# Side-chain variation in a nanobody directed at a DUF5615 domain-containing protein

The nanobody covers a surface of the DUF5615 domain-containing protein where a helix ends in acidic residues and runs into a loop with exposed backbone. A second helix and part of the target's N-terminal segment border this patch. Every structure and outcome here reflects a prediction model's assessment of the interface, and none was measured.

Target sequence: MLHPLSAKIMSSSTHKTKFLLDENVRIELLRFLKDEGYDATFVRKGATDREVAVLSQQEERVLVTNDQDFSQYKHSDIYAVIWLRTPQNDVSALINSFCSLLDEYSDFAGIMIILRIDMRNAVNLD

Starting nanobody: EVQLLESGGGLVQPGGSLRLSCAASGFTFGRFNMSWVRQAPGKGPEWVSGIRGSGSKIYYAASVKGRFTISRDNSKNTLYLQMNSLRAEDTAVYYCARGGPTPRIIYNLPRGQGTLVTVSS

Folding the sequences together gives this model.
Amino acid sequence: MLHPLSAKIMSSSTHKTKFLLDENVRIELLRFLKDEGYDATFVRKGATDREVAVLSQQEERVLVTNDQDFSQYKHSDIYAVIWLRTPQNDVSALINSFCSLLDEYSDFAGIMIILRIDMRNAVNLD
Amino acid sequence: EVQLLESGGGLVQPGGSLRLSCAASGFTFGRFNMSWVRQAPGKGPEWVSGIRGSGSKIYYAASVKGRFTISRDNSKNTLYLQMNSLRAEDTAVYYCARGGPTPRIIYNLPRGQGTLVTVSS
């Protein structure tokens, strides 16, 4: 096995999808995403929901949040949303559900994913 | 209603080639990772190859690397598997699956009814 599966063809992580994790999202998810080679960062502490939406749109970052209030945003205001509905105290459920989501989806632009333990729904932001 | 329809299977001699196709509908094809999974008679599913949504990253099982080529045409909503240098152990029903670009998850993926490949002299 030369290197495509054990090392990426390019030495840098080249996933196009970038993530923005809301303040209350578990740090274990950030660690998981970085270990998988994704560009992921937390929202700055104290940022308003509007500032978060602007940053998501400007940097083309998928917002990951426990907050249902972002479900009302349009794609013109926010790039994409993953709304976590897994138990907040269950890291394994979060990571497993997110892993399954990334296994299926390659591009999240303009949609909201409602993510639960055993299922997920996709809704257009527009 | 995700729909995946495999075609291109058949009977071929060892050393021969086949090209499988999978027509996708009911979803935005380019948004999803895709894979081929095969199941030989009396055996469990075996992941064969996967490809990310843009086609930018491609993965193969060791048993097929160098012989099989996965590709996709997002403008035609079609996934392909070019199979060269076929061997008797490649005999299986081949399924197109939505998701599973690596062998991490191969069960419970939306998949088609499959297309039978028989490699026999």

Residues are numbered sequentially along each chain, without an antibody numbering scheme. Every swap is in the nanobody, and each variant is built on and compared with the best design so far.

(1) N33Q lengthens a CDR1 asparagine that hydrogen-bonds to the target's S106 and to the backbone of L102, D103 and E104. Predicted binding is essentially unchanged, and N33 stays. Q33 bonds to the backbone of L102, E104 and Y105 and rests against S106, so the longer amide seems to exchange one set of polar contacts for a comparable one.

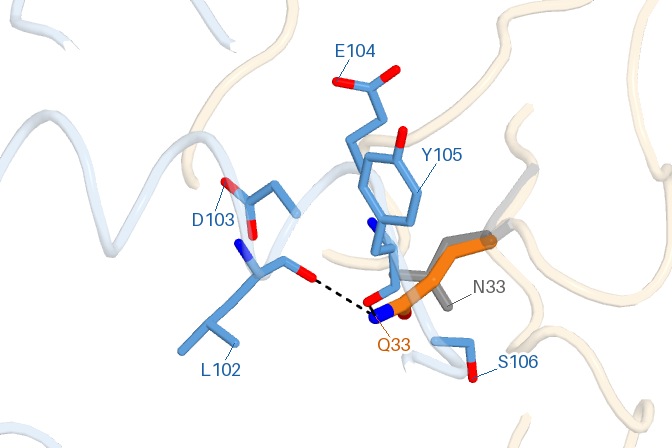
N33Q beside target residues L102 to S106, with the old side chain in gray, the new one in orange and the target in blue. Dashes in these pictures mark polar contacts in a single prediction; some don't hold up in repeat predictions, and the text doesn't count them.

(2) I105H replaces a CDR3 isoleucine that lies against the target's S100. The variant ranks far better and becomes the best design so far. H105 hydrogen-bonds to the target's D103, which also gains a salt bridge from the nanobody's R104. A hydrogen-bond donor probably suits this acidic helix end better than a hydrocarbon does.

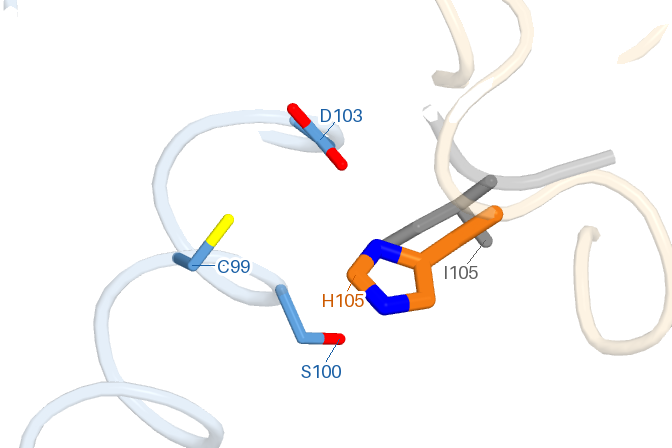
I105H with target residues C99, S100 and D103.

(3) G53H+G100H changes two glycines whose backbones bond to the target, G53 in CDR2 to S106 and G100 in CDR3 to D103. Predicted affinity falls sharply, and both glycines are retained. The model cannot place this variant reliably. An added ring may crowd a close backbone approach, though neither swap can be blamed individually.

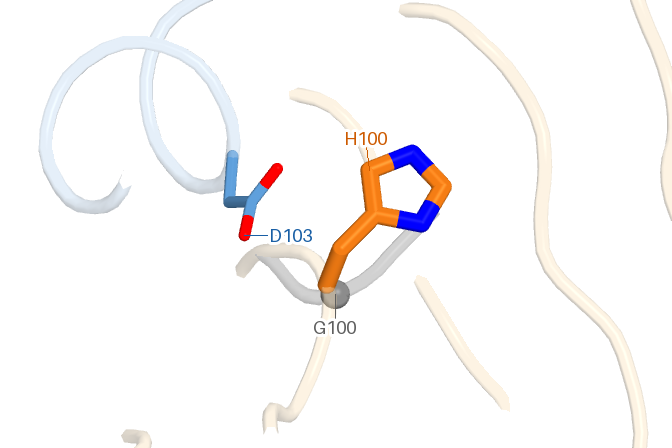
G100H near target D103, with the variant laid onto the earlier design's pose.

(4) R31S shortens a CDR1 arginine that lies against the target's Y105, D107 and I111, forms a salt bridge with D107, and bonds to the backbone of S106, D107 and A109. This variant is far inferior by the score and is set aside. Its binding geometry is uncertain, but serine presumably lacks the reach and charge to sustain that network.

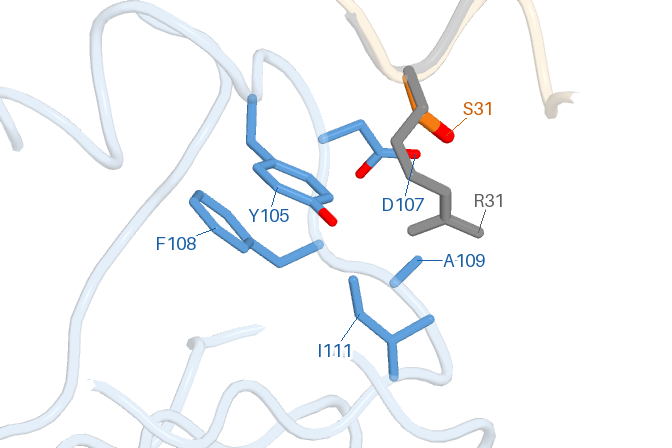
R31S with target residues Y105, D107, F108, A109 and I111.

(5) N33L replaces the asparagine that now touches the target's S106 and bonds to the backbone from L102 to E104. It ranks far worse, so N33 remains. No dependable arrangement of the complex emerges. Leucine is similar in size but has no side-chain hydrogen-bonding groups, which suggests that the amide matters.

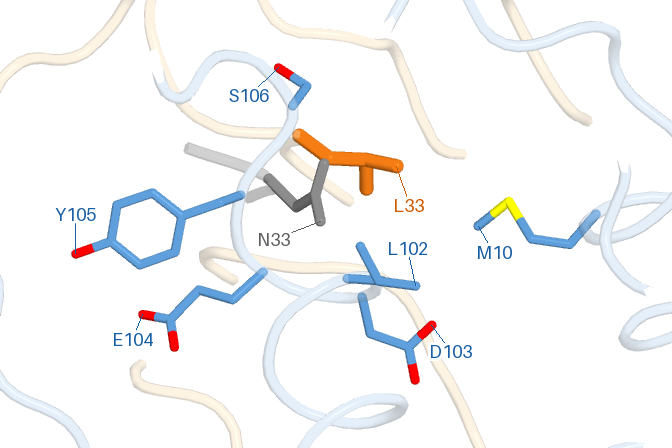
N33L with target residues M10 and L102 to S106.

(6) P101L swaps a CDR3 proline that rests on the target's D103. Predicted binding is improved, and L101 is carried forward. Leucine keeps that contact and adds a backbone hydrogen bond with D103. The nanobody's T102 now bonds to D103 too, and its N33 settles against D103 and E104. Removing proline frees a backbone NH and may let the loop fit more closely.

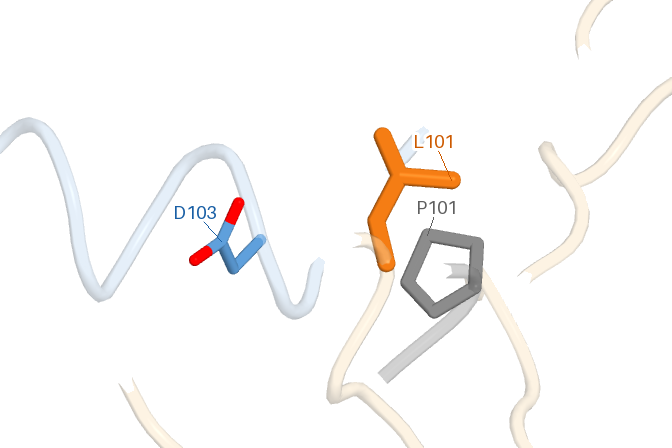
P101L beside target D103.

(7) F32H+N33S alters neighbors in CDR1: F32 lies against the target's E104 and Y105, while N33 hydrogen-bonds along the stretch from L102 to S106. The pair scores far below the best design so far and is dropped. The modelled placement is too uncertain to give contacts. Weaker packing at position 32, shorter reach at 33, or both could be responsible.

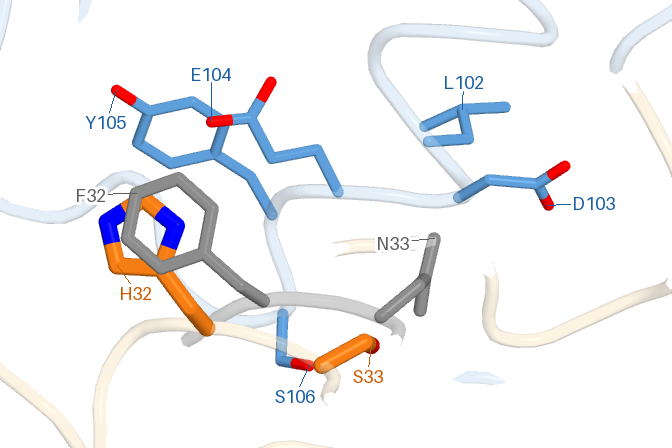
F32H+N33S with target residues L102 to S106.

(8) R52N+K57N removes two positive charges from CDR2, where R52 bonds to the target's T14 backbone and both touches and bonds to H15, while K57 has no persistent partner. Predicted affinity rises, and both swaps are kept. N52 only grazes the target's S106, N57 hydrogen-bonds to its S13, and the nanobody's N33 loses its bond to S106. Smaller neutral residues may suit the N-terminal segment, but their contributions cannot be separated.

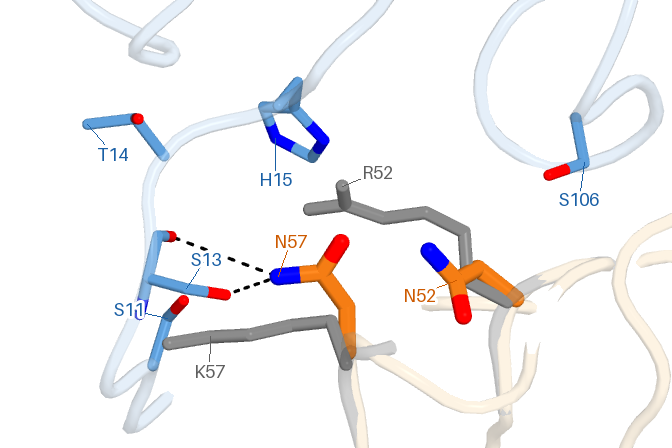
R52N+K57N with target residues S11, S13, T14, H15 and S106, the old binder laid onto the new pose.

(9) L101H replaces the leucine that touches the target's D103 and bonds to its backbone. The variant ranks worse, leaving L101 in place. H101 preserves the backbone bond but loses the packing, although the nanobody's N33 regains its bond to target S106. Side-chain fit therefore appears to count here alongside the backbone bond.

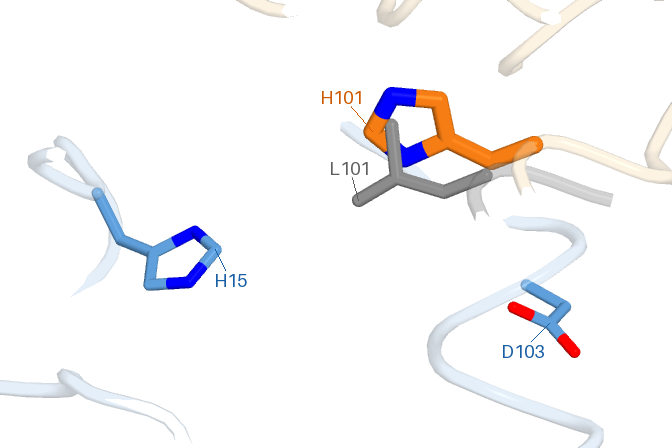
L101H with target residues H15 and D103.

(10) G53N adds a side chain to the glycine whose backbone bonds to the target's S106. The two designs rank about level, and G53 is retained. N53 keeps that bond and leans on S106, to which the nanobody's N33 also bonds again. There seems to be room for a small neutral amide, although the added contacts bring no evident benefit.

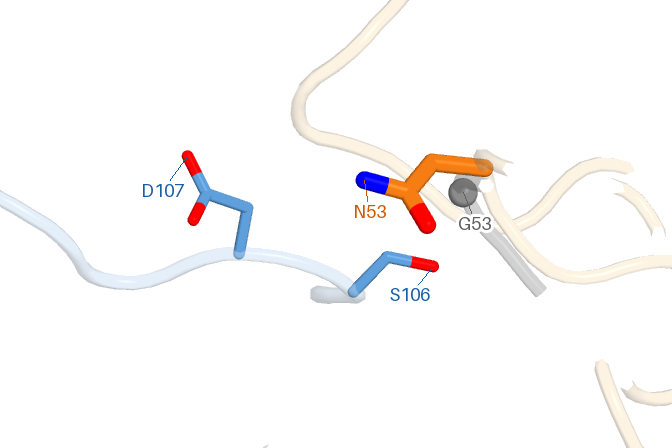
G53N with target residues S106 and D107.

(11) F32L+I58F replaces the ring lying against the target's E104 and Y105, along with a CDR2 isoleucine that has no lasting contact. Predicted binding is greatly reduced, and neither swap is kept. L32 touches the same residues and F58 reaches the target's I9, but the nanobody's R31 loses its salt bridge to D107 and its N33 loses the bond to the Y105 backbone. Either swap might have shifted CDR1.

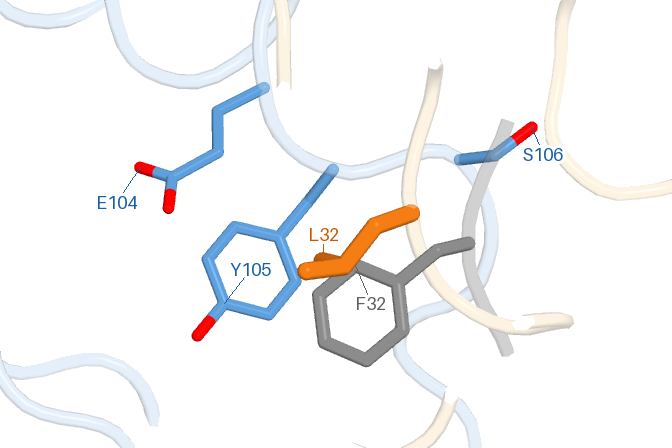
F32L with target residues E104, Y105 and S106.

(12) G53E+Y59F changes the glycine bonded to the target's S106 and a CDR2 tyrosine resting on its M10. The result is far inferior by the score and is discarded. E53 adds contacts with S106 and a salt bridge to target K16, while F59 touches target L5 instead. In CDR1, N33 regains its S106 bond but R31 loses its bridge to D107. That loss may outweigh the gains, though which swap causes it is unresolved.

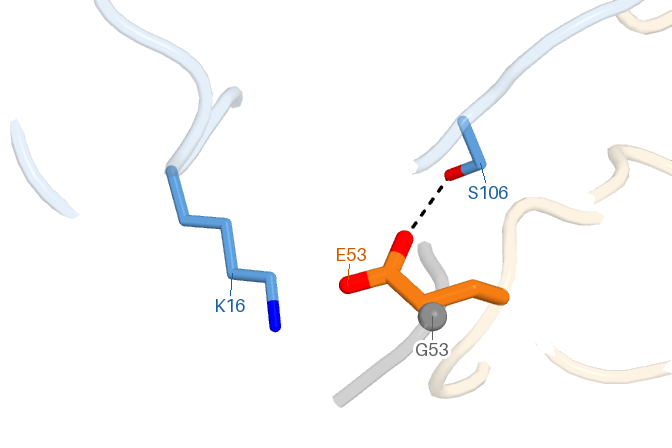
G53E with target residues K16 and S106.

(13) N33V puts a branched hydrocarbon in place of the asparagine bonded to the target backbone from L102 to Y105. Predicted affinity falls steeply, and N33 stays. V33 still touches D103 and E104, but keeps only the backbone-to-backbone bond with E104. The nanobody also loses the R31 bridge to D107 and the L101 packing against D103. As with leucine, the missing amide is the likely cause.

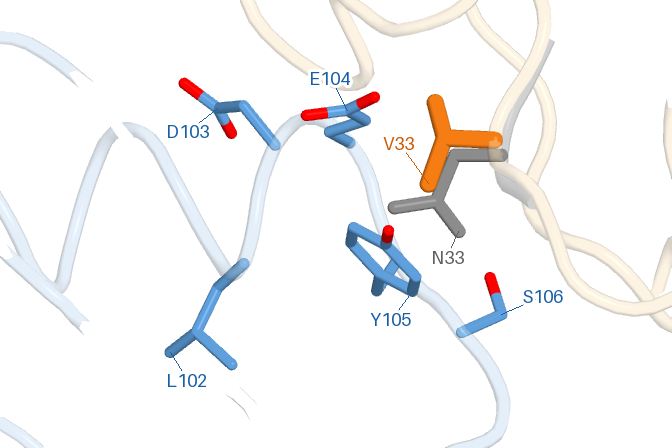
N33V with target residues L102 to S106.

(14) L109V trims a CDR3 leucine that makes no consistent contact with the target. Predicted binding is about the same, and L109 is retained. Valine likewise finds no steady partner, which probably explains the indifference.

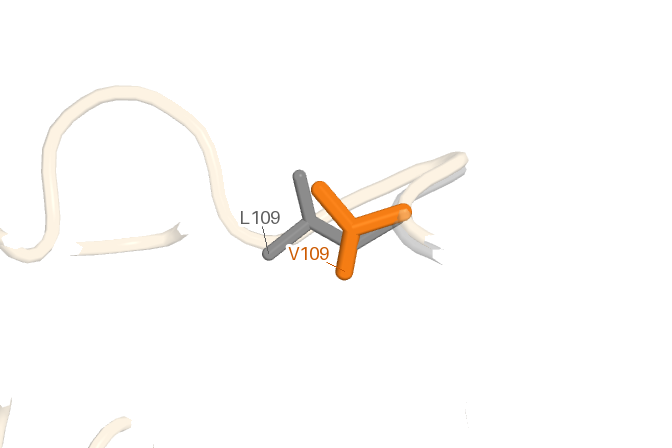
L109V, with no target residue close enough to be drawn.

(15) G99A adds a methyl group to a CDR3 glycine that only brushes the target's D103 and E104. It scores below the best design so far and is not adopted. A99 presses against E104, while the nanobody's L101 loses its packing and R104 its salt bridge with D103. Even this small addition may displace the loop.

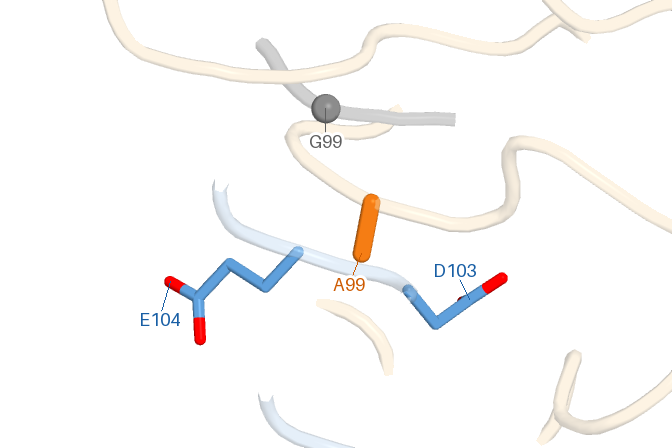
G99A with target residues D103 and E104.

The best design overall carries R52N+K57N+P101L+I105H. It ranks far better than the starting nanobody, and its interface is predicted with confidence.

Final nanobody: EVQLLESGGGLVQPGGSLRLSCAASGFTFGRFNMSWVRQAPGKGPEWVSGINGSGSNIYYAASVKGRFTISRDNSKNTLYLQMNSLRAEDTAVYYCARGGLTPRHIYNLPRGQGTLVTVSS

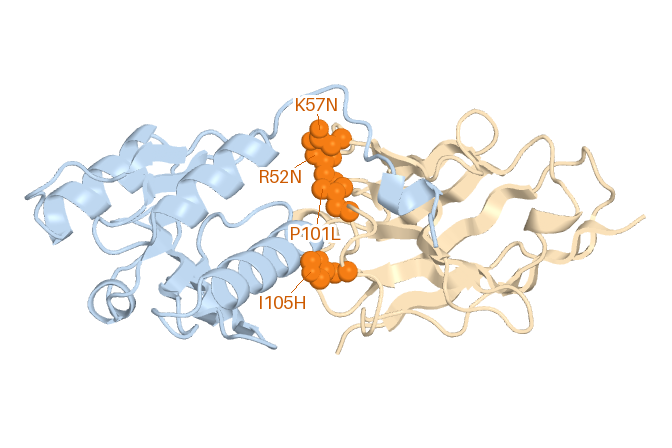
The final complex, with the target in pale blue, the nanobody in pale orange and side chains that differ from the start as orange spheres.

The predictions favor a binder that satisfies both the acidic side chains and the exposed backbone of the target from L102 to A109. In CDR1, this means a long, positive R31 facing the target's D107 and an amide at position 33, with F32 packed between them. In CDR3, it means surrounding the target's D103 with the backbone and side chain of L101, the polar T102 and H105, and the charged R104. R104 also pairs with the target's E36, and the nanobody's R98 with E104. In CDR2, asparagines at 52 and 57 are jointly preferred to long basic residues.

The predictions disfavor serine at nanobody position 31, hydrocarbon side chains at 33, added bulk at 99 and histidine in place of L101. Swaps at F32, I58, Y59 and G100 warrant caution, although they were tested only in pairs, as were histidine and glutamate at 53, where asparagine is tolerated. A new contact appears to be a poor trade when it costs existing ones with the target's D103 or D107.